Biochemist: Which surface of the target does this nanobody cover?

Structural biologist: A patch of helices and neighbouring loops on an HPr family phosphocarrier protein from Bacillota. The structures and every effect on binding come from a prediction model's assessment of the interface, not from measurement.

Biochemist: These are the sequences, each numbered sequentially, with no antibody numbering scheme.

Target: MIVRELEVLNELGFHSRVACRITRSAGEFQSSVHVKKNGQSFDLKNVTGVMMANAKHGDVVTVEIEGPDEEAAAAAMEKLFAEKFGER

Starting nanobody: QVQLQESGGGLVQAGGSLRLSCAASGSLSSILATGWYRQAPGKQRELVAHSFLGIFANYADSVKGRFTISRDNAKNTVYLQMNSLKPEDTAVYYCNAETLRPGDTLDEYWGQGTQVTVSS

This is the structural model for those sequences.
């Protein structure tokens, strides 16, 4: 299992278009991908899970990745967050 | 399936307020998310307010504290309350609604837009 602390850098945070981009990226991997926030776990492989995390601009979220391709999945999530989900 | 019709735009002085309405042809309870976008002349359309299931709302920094998205499911209507308006808020405002199909595919629906003009 890989654990990453990732900052939400885009102005509008986790809204519907961002949720779709996250689920598309996470869905490419066999590993599970979850955000932990306020003692709850949210699956980043579905749009509702991403939206329920309700991450805002400036939030630092804990992303947990576990599975056979977990290193590649973690790298993909790090890149996606760093690129502001393509919103620049 | 979902048709959206905006109203409430117009000319207003700086510091004034407007409330935009967006009437939906389908039940809002089946809609995952609603939003308001705006497009000023020569600029790209930008998201200014987004609401997920009426539970969470997100705002662009330029409108935080001044704009409020809300909905009335009984009237099948989404609102954007715009306070402390500035000339830079001048734009065509579009209502957006999104439904989620199986497989996490979003269907998006758009209104025709309503003009908001803020004079200095």
């Amino acid at each position: 299992m890989i654990v990453r602390e990732l900052e939400v850098l885009n102005e509008l945070g986790f809204h519907s278009r961002v949720a779709c981009r996250i689920t598309r990226s996470a869905g490419e991997f066999q590993s599970s991908v979850h955000v932990k926030k306020n003692g709850q776990s949210f699956d980043l492989k579905n749009v509702t899970g991403v939206m329920m995390a309700n991450a805002k601009h400036g939030d630092v979220v804990t992303v947990e990745i576990e599975g056979p391709d977990e290193e590649a999945a973690a790298a993909a999530m790090e890149k996606l967050f760093a690129e502001k989900f393509g919103e620049r | 399936q979902v048709q959206l019709q905006e109203s409430g735009g117009g000319l207003v002085q700086a510091g004034g307020s407007l409330r935009l309405s967006c009437a939906a042809s389908g039940s809002l309870s089946s809609i995952l998310a609603t939003g308001w976008y705006r497009q000023a002349p020569g600029k790209q359309r930008e998201l200014v307010a987004h609401s997920f299931l009426g539970i969470f709302a997100n705002y662009a920094d330029s409108v935080k504290g001044r704009f409020t998205i809300s909905r009335d499911n009984a009237k099948n209507t989404v609102y954007l309350q715009m306070n402390s308006l500035k000339p830079e808020d001048t734009a065509v405002y579009y209502c957006n609604a999104e439904t989620l199909r199986p497989g996490d595919t979003l269907d998006e629906y758009w209104g025709q837009g309503t003009q908001v003009t803020v004079s200095s």

Each round alters the running best. First comes Ala57→Ser/Asp104→Asn. The binder's Ala57 backbone hydrogen-bonds to target Lys56, while Asp104 rests against target Val47 and bonds to its backbone. What happens?

Structural biologist: Predicted affinity increases, and both substitutions carry forward. Ser57 keeps its bond, and Asn104 adds contact with target Thr23 and a bond to the target's Lys45 backbone. An amide can donate hydrogen bonds where a carboxylate cannot, which may help, though neither change is tested alone.

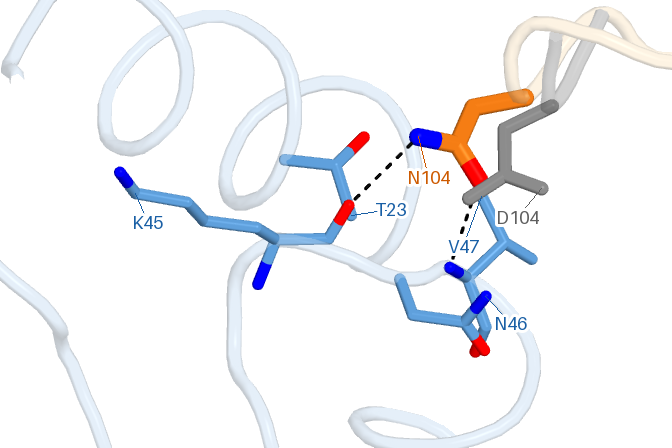
Asp104→Asn beside target Thr23, Lys45 and Val47, with the old side chain gray, the new one orange and target residues blue. These views use one predicted model apiece and draw its polar contacts as dashes; a bond that most other predictions lack is treated as absent in the text.

Biochemist: What about Phe52→Asn/Phe56→His in CDR2? The Phe52 ring lies against target Met51 and Met52, and Phe56 against target Met52 and Asn54.

Structural biologist: The modelled interaction gets weaker. Both new side chains hydrogen-bond to target Asn54, and Asn52 also bonds to the target backbone, but neither touches target Met52. Binder residues 50, 58 and 104 each lose a bond too. Polar contacts seem a poor exchange for aromatic cover of the methionines.

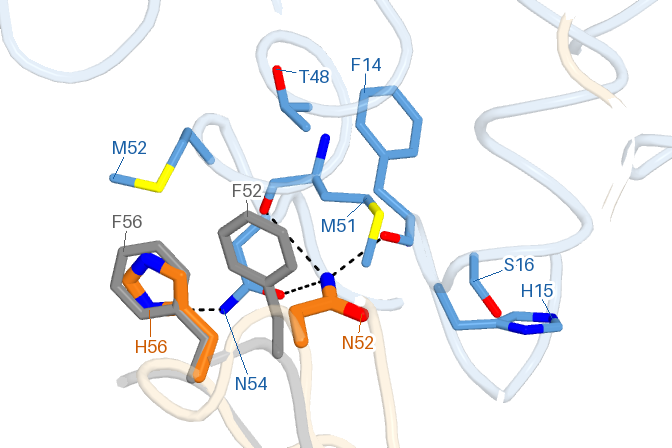
Phe52→Asn/Phe56→His near target Phe14, Met51, Met52 and Asn54.

Biochemist: And Phe52→Tyr/Phe56→Leu, at those same methionine contacts?

Structural biologist: That is a predicted loss. Tyr52 hydrogen-bonds to target Thr48 and keeps Met51 but leaves Met52, while Leu56 retains the old partners. Either could be responsible.

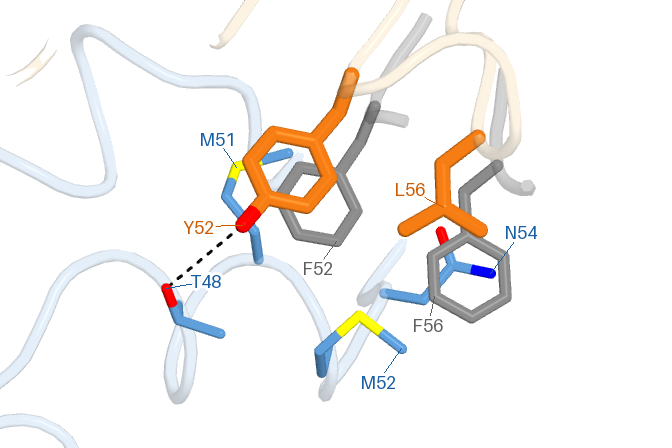
Phe52→Tyr/Phe56→Leu with target Thr48, Met51, Met52 and Asn54.

Biochemist: Next is Ala33→Tyr/Asn58→Gly. Ala33 in CDR1 grazes target Ser16, and Asn58 in CDR2 hydrogen-bonds to the backbone of target Leu12.

Structural biologist: Predicted affinity falls sharply, and the model cannot place the binder reliably, so there are no contacts to read. Tyrosine may crowd the interface, or glycine may remove an anchor.

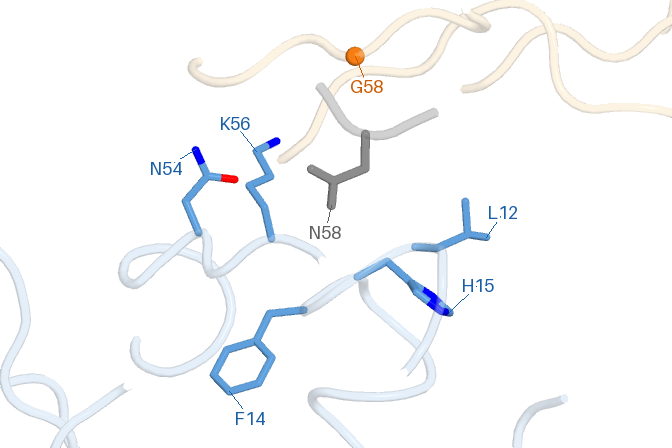
The Asn58→Gly site near target Leu12, His15 and Lys56.

Biochemist: How does Phe56→Tyr/Asn58→Ile fare? These residues supply the ring against target Met52 and Asn54 and the bond to target Leu12.

Structural biologist: It comes out behind in the prediction. Tyr56 trades target Met52 for Met51, bonding to its backbone. Ile58 touches target Leu12 and His15, but its side chain cannot hydrogen-bond, and binder His50 and Ser57 each lose a bond. The added nonpolar contact apparently does not compensate.

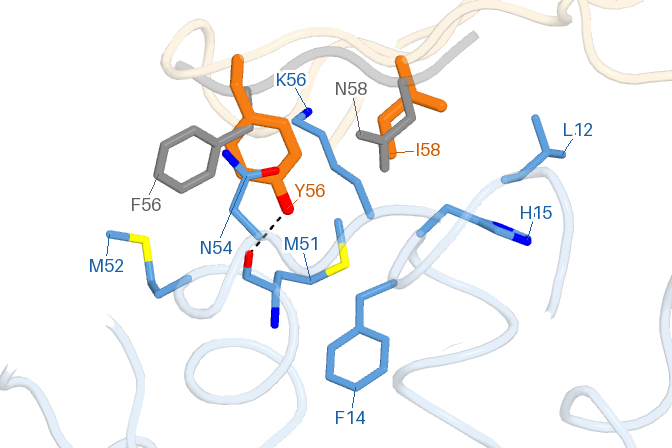
Phe56→Tyr/Asn58→Ile among target Leu12, His15, Met51, Met52 and Asn54.

Biochemist: What does Phe56→Leu do alone, where the ring meets target Met52 and Asn54?

Structural biologist: Predicted affinity is lower. Leucine reaches the same partners, and binder Phe52 even adds target Thr48, so the contacts do not explain it. Perhaps a broad, flat ring fits this surface better.

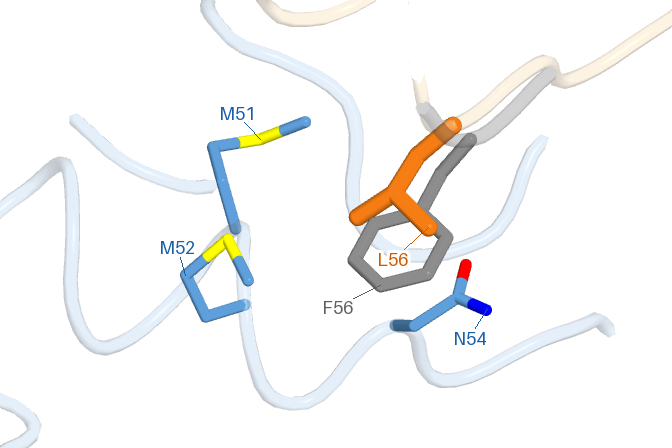
Phe56→Leu beside target Met51, Met52 and Asn54.

Biochemist: Then Ser57→Thr/Leu106→Ile. Ser57 bonds through its backbone to target Lys56, and Leu106 in CDR3 sits against target Ser16 and Cys20.

Structural biologist: The predicted loss is large. Thr57 keeps its bond, but Ile106 reaches only Cys20, and binder His50 loses its bond to the target's Ser16 backbone. Both new residues branch close to the main chain, and either might disturb the fit around Ser16.

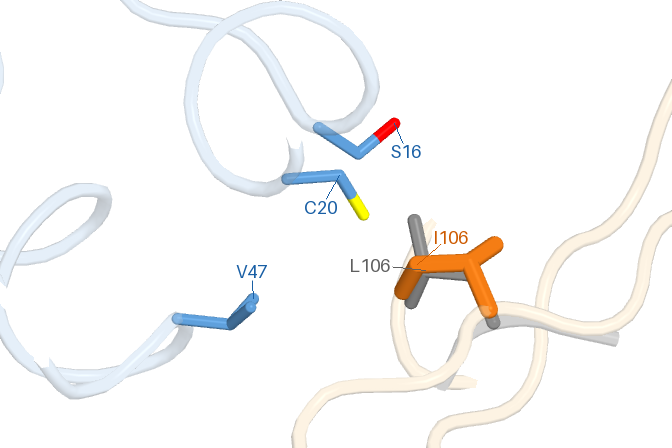
Leu106→Ile with target Ser16, Cys20 and Val47.

Biochemist: And Tyr59→Arg, where the binder only brushes target Glu11 and Leu12?

Structural biologist: Predicted affinity decreases. Arginine is just as peripheral and forms no salt bridge with Glu11. The contacts offer no clear cause.

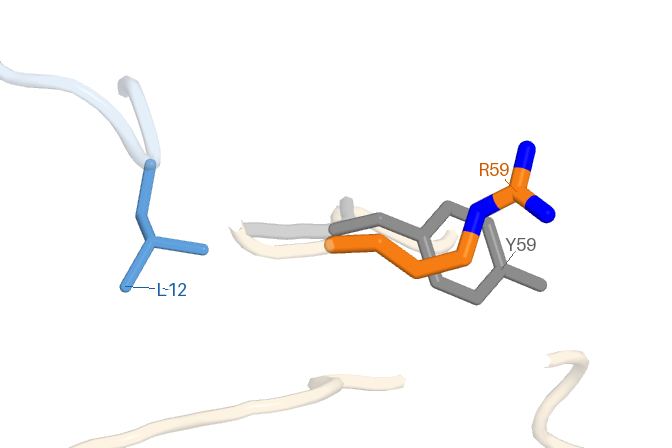
Tyr59→Arg near target Leu12.

Biochemist: Now Leu32→Ile/Glu108→Asp. Leu32 in CDR1 lightly touches target Val47 and Thr48, and Glu108 in CDR3 forms a salt bridge with target Arg17.

Structural biologist: This comes out ahead in the prediction, so both join the running best. Ile32 only skims Val47, and Asp108 keeps the salt bridge. A shorter acid might hold it with less flexibility, but the contacts do not show which change helps.

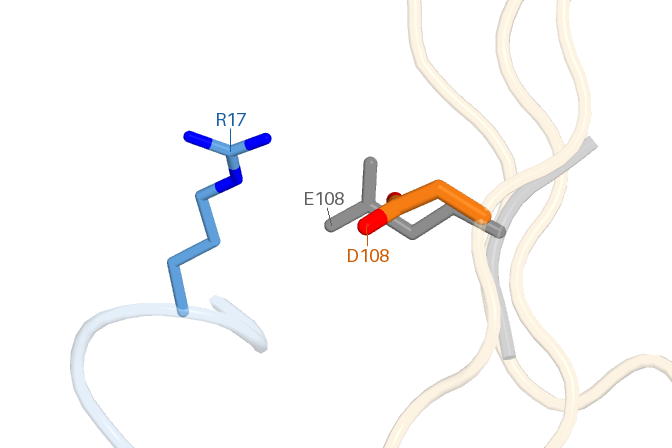
Glu108→Asp beside target Arg17.

Biochemist: What of Phe52→Tyr/Tyr59→Ser? The first position covers both target methionines, and the second skirts target Glu11 and Leu12.

Structural biologist: The modelled interaction weakens. Ser59 stays marginal, Tyr52 again loses target Met52, and a salt bridge between binder Glu46 and target Arg88 disappears. The hydroxyl may displace the ring, although tyrosine is never tested alone here.

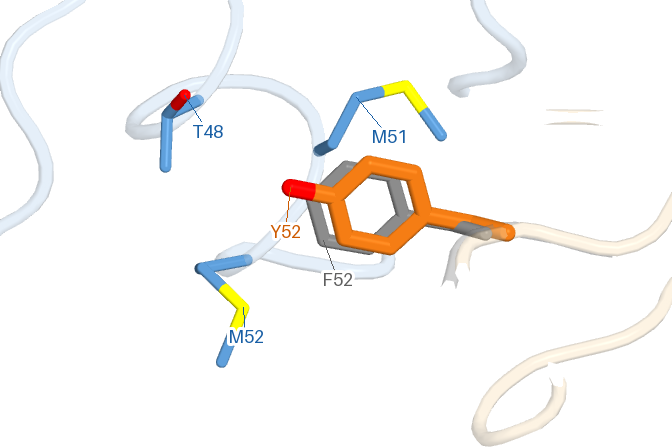
Phe52→Tyr with target Thr48, Met51 and Met52.

Biochemist: Consider His50→Leu/Asn58→Trp. His50 in CDR2 lies against target His15 and Ser16, bonding to the serine's side chain and backbone. Asn58 touches target Leu12 and bonds to its backbone.

Structural biologist: Predicted affinity is much lower. Trp58 keeps that bond and spreads onto target Phe14, His15 and Met51, but Leu50 retains only His15. Binder Leu47 loses target His15, and Asn104 its bond to target Val47. Losing the Ser16 bonds is a plausible cause, as is tryptophan's bulk.

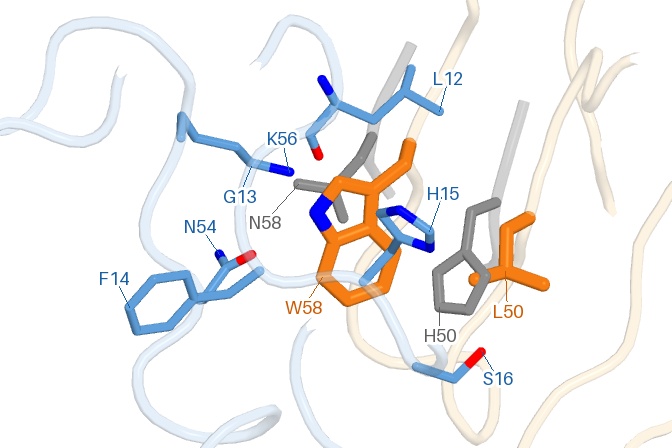
His50→Leu/Asn58→Trp among target Leu12, Phe14, His15 and Ser16.

Biochemist: And His50→Asn/Glu98→Ile? Both of these binder residues hydrogen-bond to target Ser16.

Structural biologist: Another large predicted loss, with no dependable binding geometry. Isoleucine cannot replace the glutamate's bond and asparagine is shorter than histidine, so Ser16 may be left without either partner.

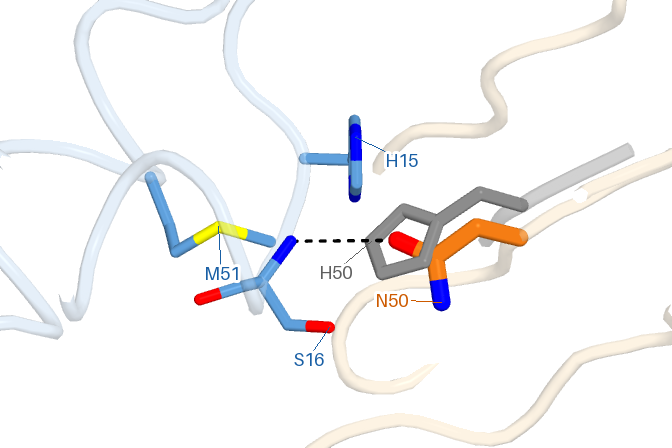
The His50→Asn site near target His15, Ser16 and Met51.

Biochemist: What about His50→Tyr/Tyr59→Ile, changing that Ser16 partner and the light contact with target Glu11 and Leu12?

Structural biologist: It finishes far behind in the prediction. Tyr50 touches target His15 and Met51 but makes no bond to Ser16, and Ile59 only grazes Leu12. Binder Ser57, Asp61 and Asn104 lose contacts as well. Histidine's size and bonding geometry probably matter, though every replacement comes with a second substitution.

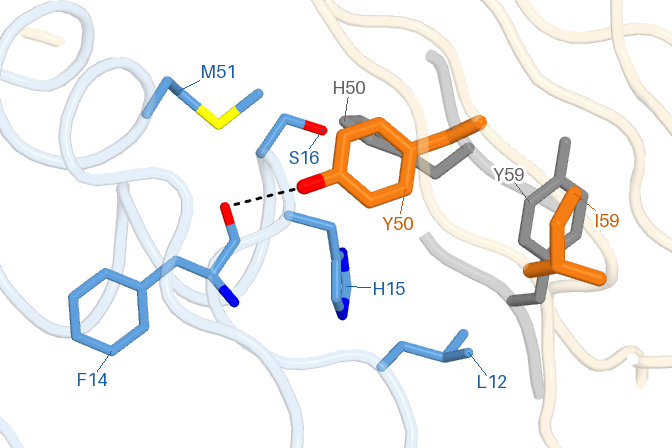
His50→Tyr/Tyr59→Ile with target Leu12, His15, Ser16 and Met51.

Biochemist: Next, Ile32→Phe, at a position that just skims target Val47.

Structural biologist: That gives a predicted gain and carries forward. Phe32 settles against target Val47, Thr48 and Met51, although binder Leu100 loses its contact with that valine. The larger ring seems to cover a mostly nonpolar patch that isoleucine hardly reaches.

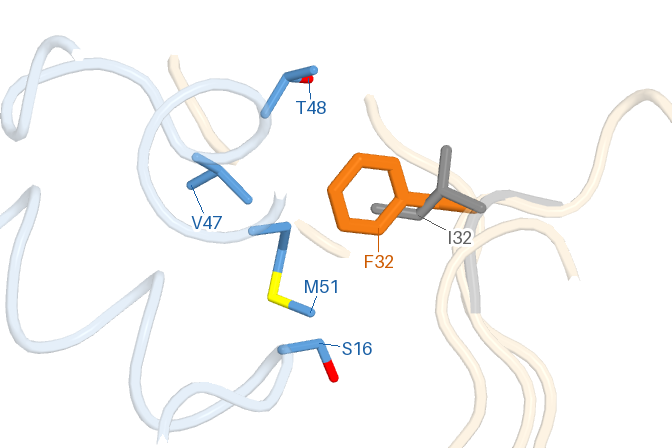
Ile32→Phe beside target Val47, Thr48 and Met51.

Biochemist: How about Phe56→Leu/Thr105→Tyr? Phe56 meets target Met52 and Asn54, while Thr105 has no steady partner.

Structural biologist: Predicted affinity drops. Leu56 keeps the same neighbours and Tyr105 reaches target Arg24. Among other shifts, binder Phe32 leaves target Thr48 and Asn104 loses both bonds to the target backbone. Leu56 is already unfavorable alone, so the tyrosine's own effect is unclear.

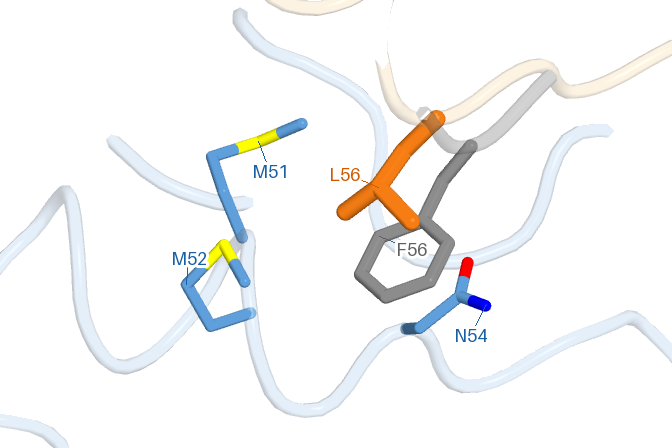
Phe56→Leu near target Met51, Met52 and Asn54.

Biochemist: And Phe52→Ile by itself, replacing the ring on target Met51 and Met52?

Structural biologist: The modelled interaction gets much weaker. Ile52 touches only Met51, binder Asn58 loses target Leu12, and His50 loses its bond to the target's Ser16 backbone. Hydrophobicity alone seems insufficient, as phenylalanine's shape may both span the methionines and position the rest of CDR2.

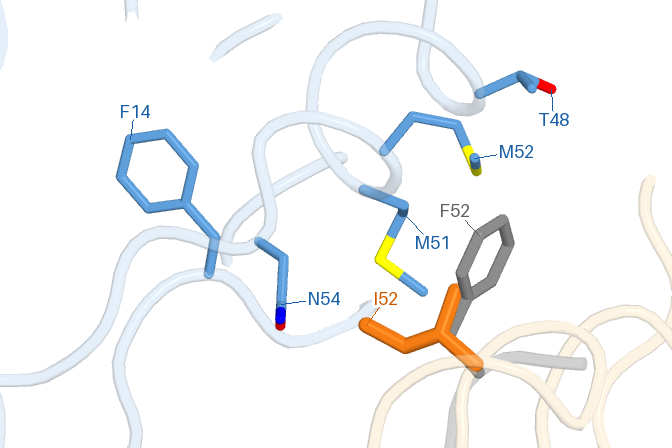
Phe52→Ile with target Phe14, Met51, Met52 and Asn54.

Biochemist: What does Tyr59→Phe do to the faint contact with target Glu11 and Leu12?

Structural biologist: Predicted affinity is essentially unchanged, so tyrosine stays. The contact remains faint, and the hydroxyl looks dispensable. Given the predicted loss with arginine, the ring may support the binder's own structure.

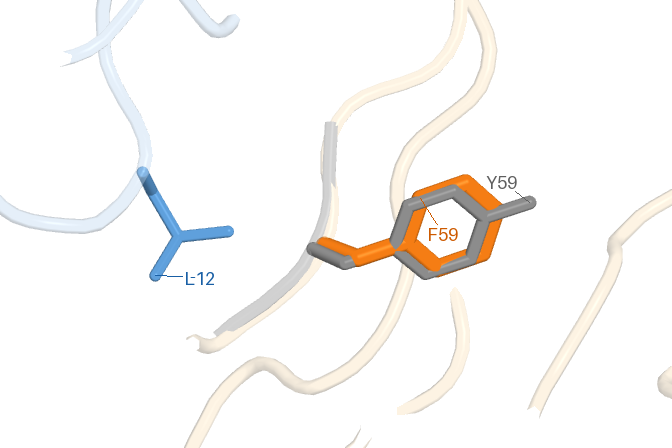
Tyr59→Phe near target Leu12.

Biochemist: And Asn104→Thr? Asn104 touches target Thr23 and Val47 and bonds to the backbones of target Lys45 and Val47.

Structural biologist: It comes out level in the prediction, and asparagine remains. Thr104 gives up those bonds but hydrogen-bonds to target Arg24 and adds contact with Cys20, while binder Glu98 gains a salt bridge to target Arg17. The two arrangements appear to balance.

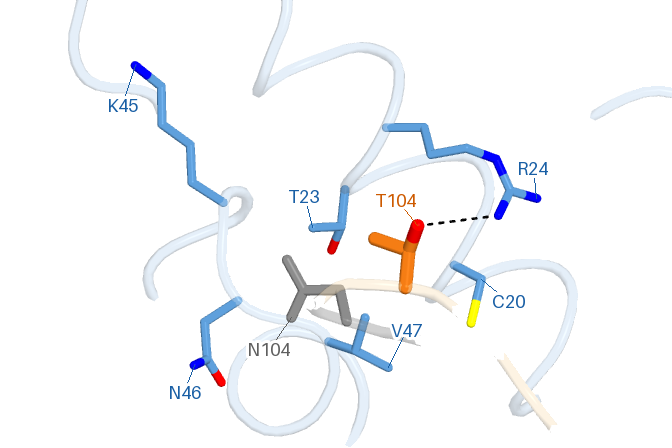
Asn104→Thr among target Cys20, Thr23, Arg24, Lys45 and Val47.

Biochemist: Which design is best overall?

Structural biologist: The one carrying Leu32→Phe/Ala57→Ser/Asp104→Asn/Glu108→Asp. It is far ahead of the start in the prediction, with a confidently modelled interface.

Final nanobody: QVQLQESGGGLVQAGGSLRLSCAASGSLSSIFATGWYRQAPGKQRELVAHSFLGIFSNYADSVKGRFTISRDNAKNTVYLQMNSLKPEDTAVYYCNAETLRPGNTLDDYWGQGTQVTVSS

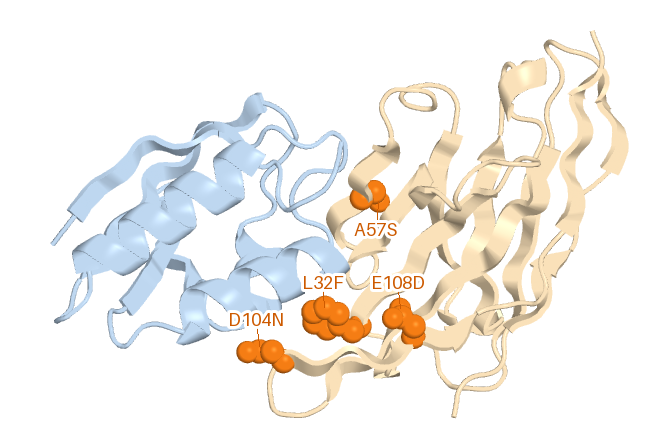
The whole final complex, with the target pale blue, the binder pale orange and side chains that differ from the start as orange spheres.

Biochemist: So what does this target want from a binder?

Structural biologist: The predictions favor phenylalanines at binder positions 32, 52 and 56, covering the target's surface from Val47 through Met51 and Met52 to Asn54. Single substitutions support all three.

On evidence from paired changes, they also favor His50 and Glu98 bonding to target Ser16, Leu106 beside it, and Asn58 bonding to the target's Leu12 backbone. The best design has an acid at binder position 108 facing target Arg17. Position 104 accepts asparagine or threonine, both small, neutral and polar, and position 59 accepts tyrosine or phenylalanine.

Avoid aliphatic or polar replacements for the rings over the methionines, and changes that strip target Ser16 of its hydrogen bonds. In these predictions, extra contacts elsewhere do not make up for either.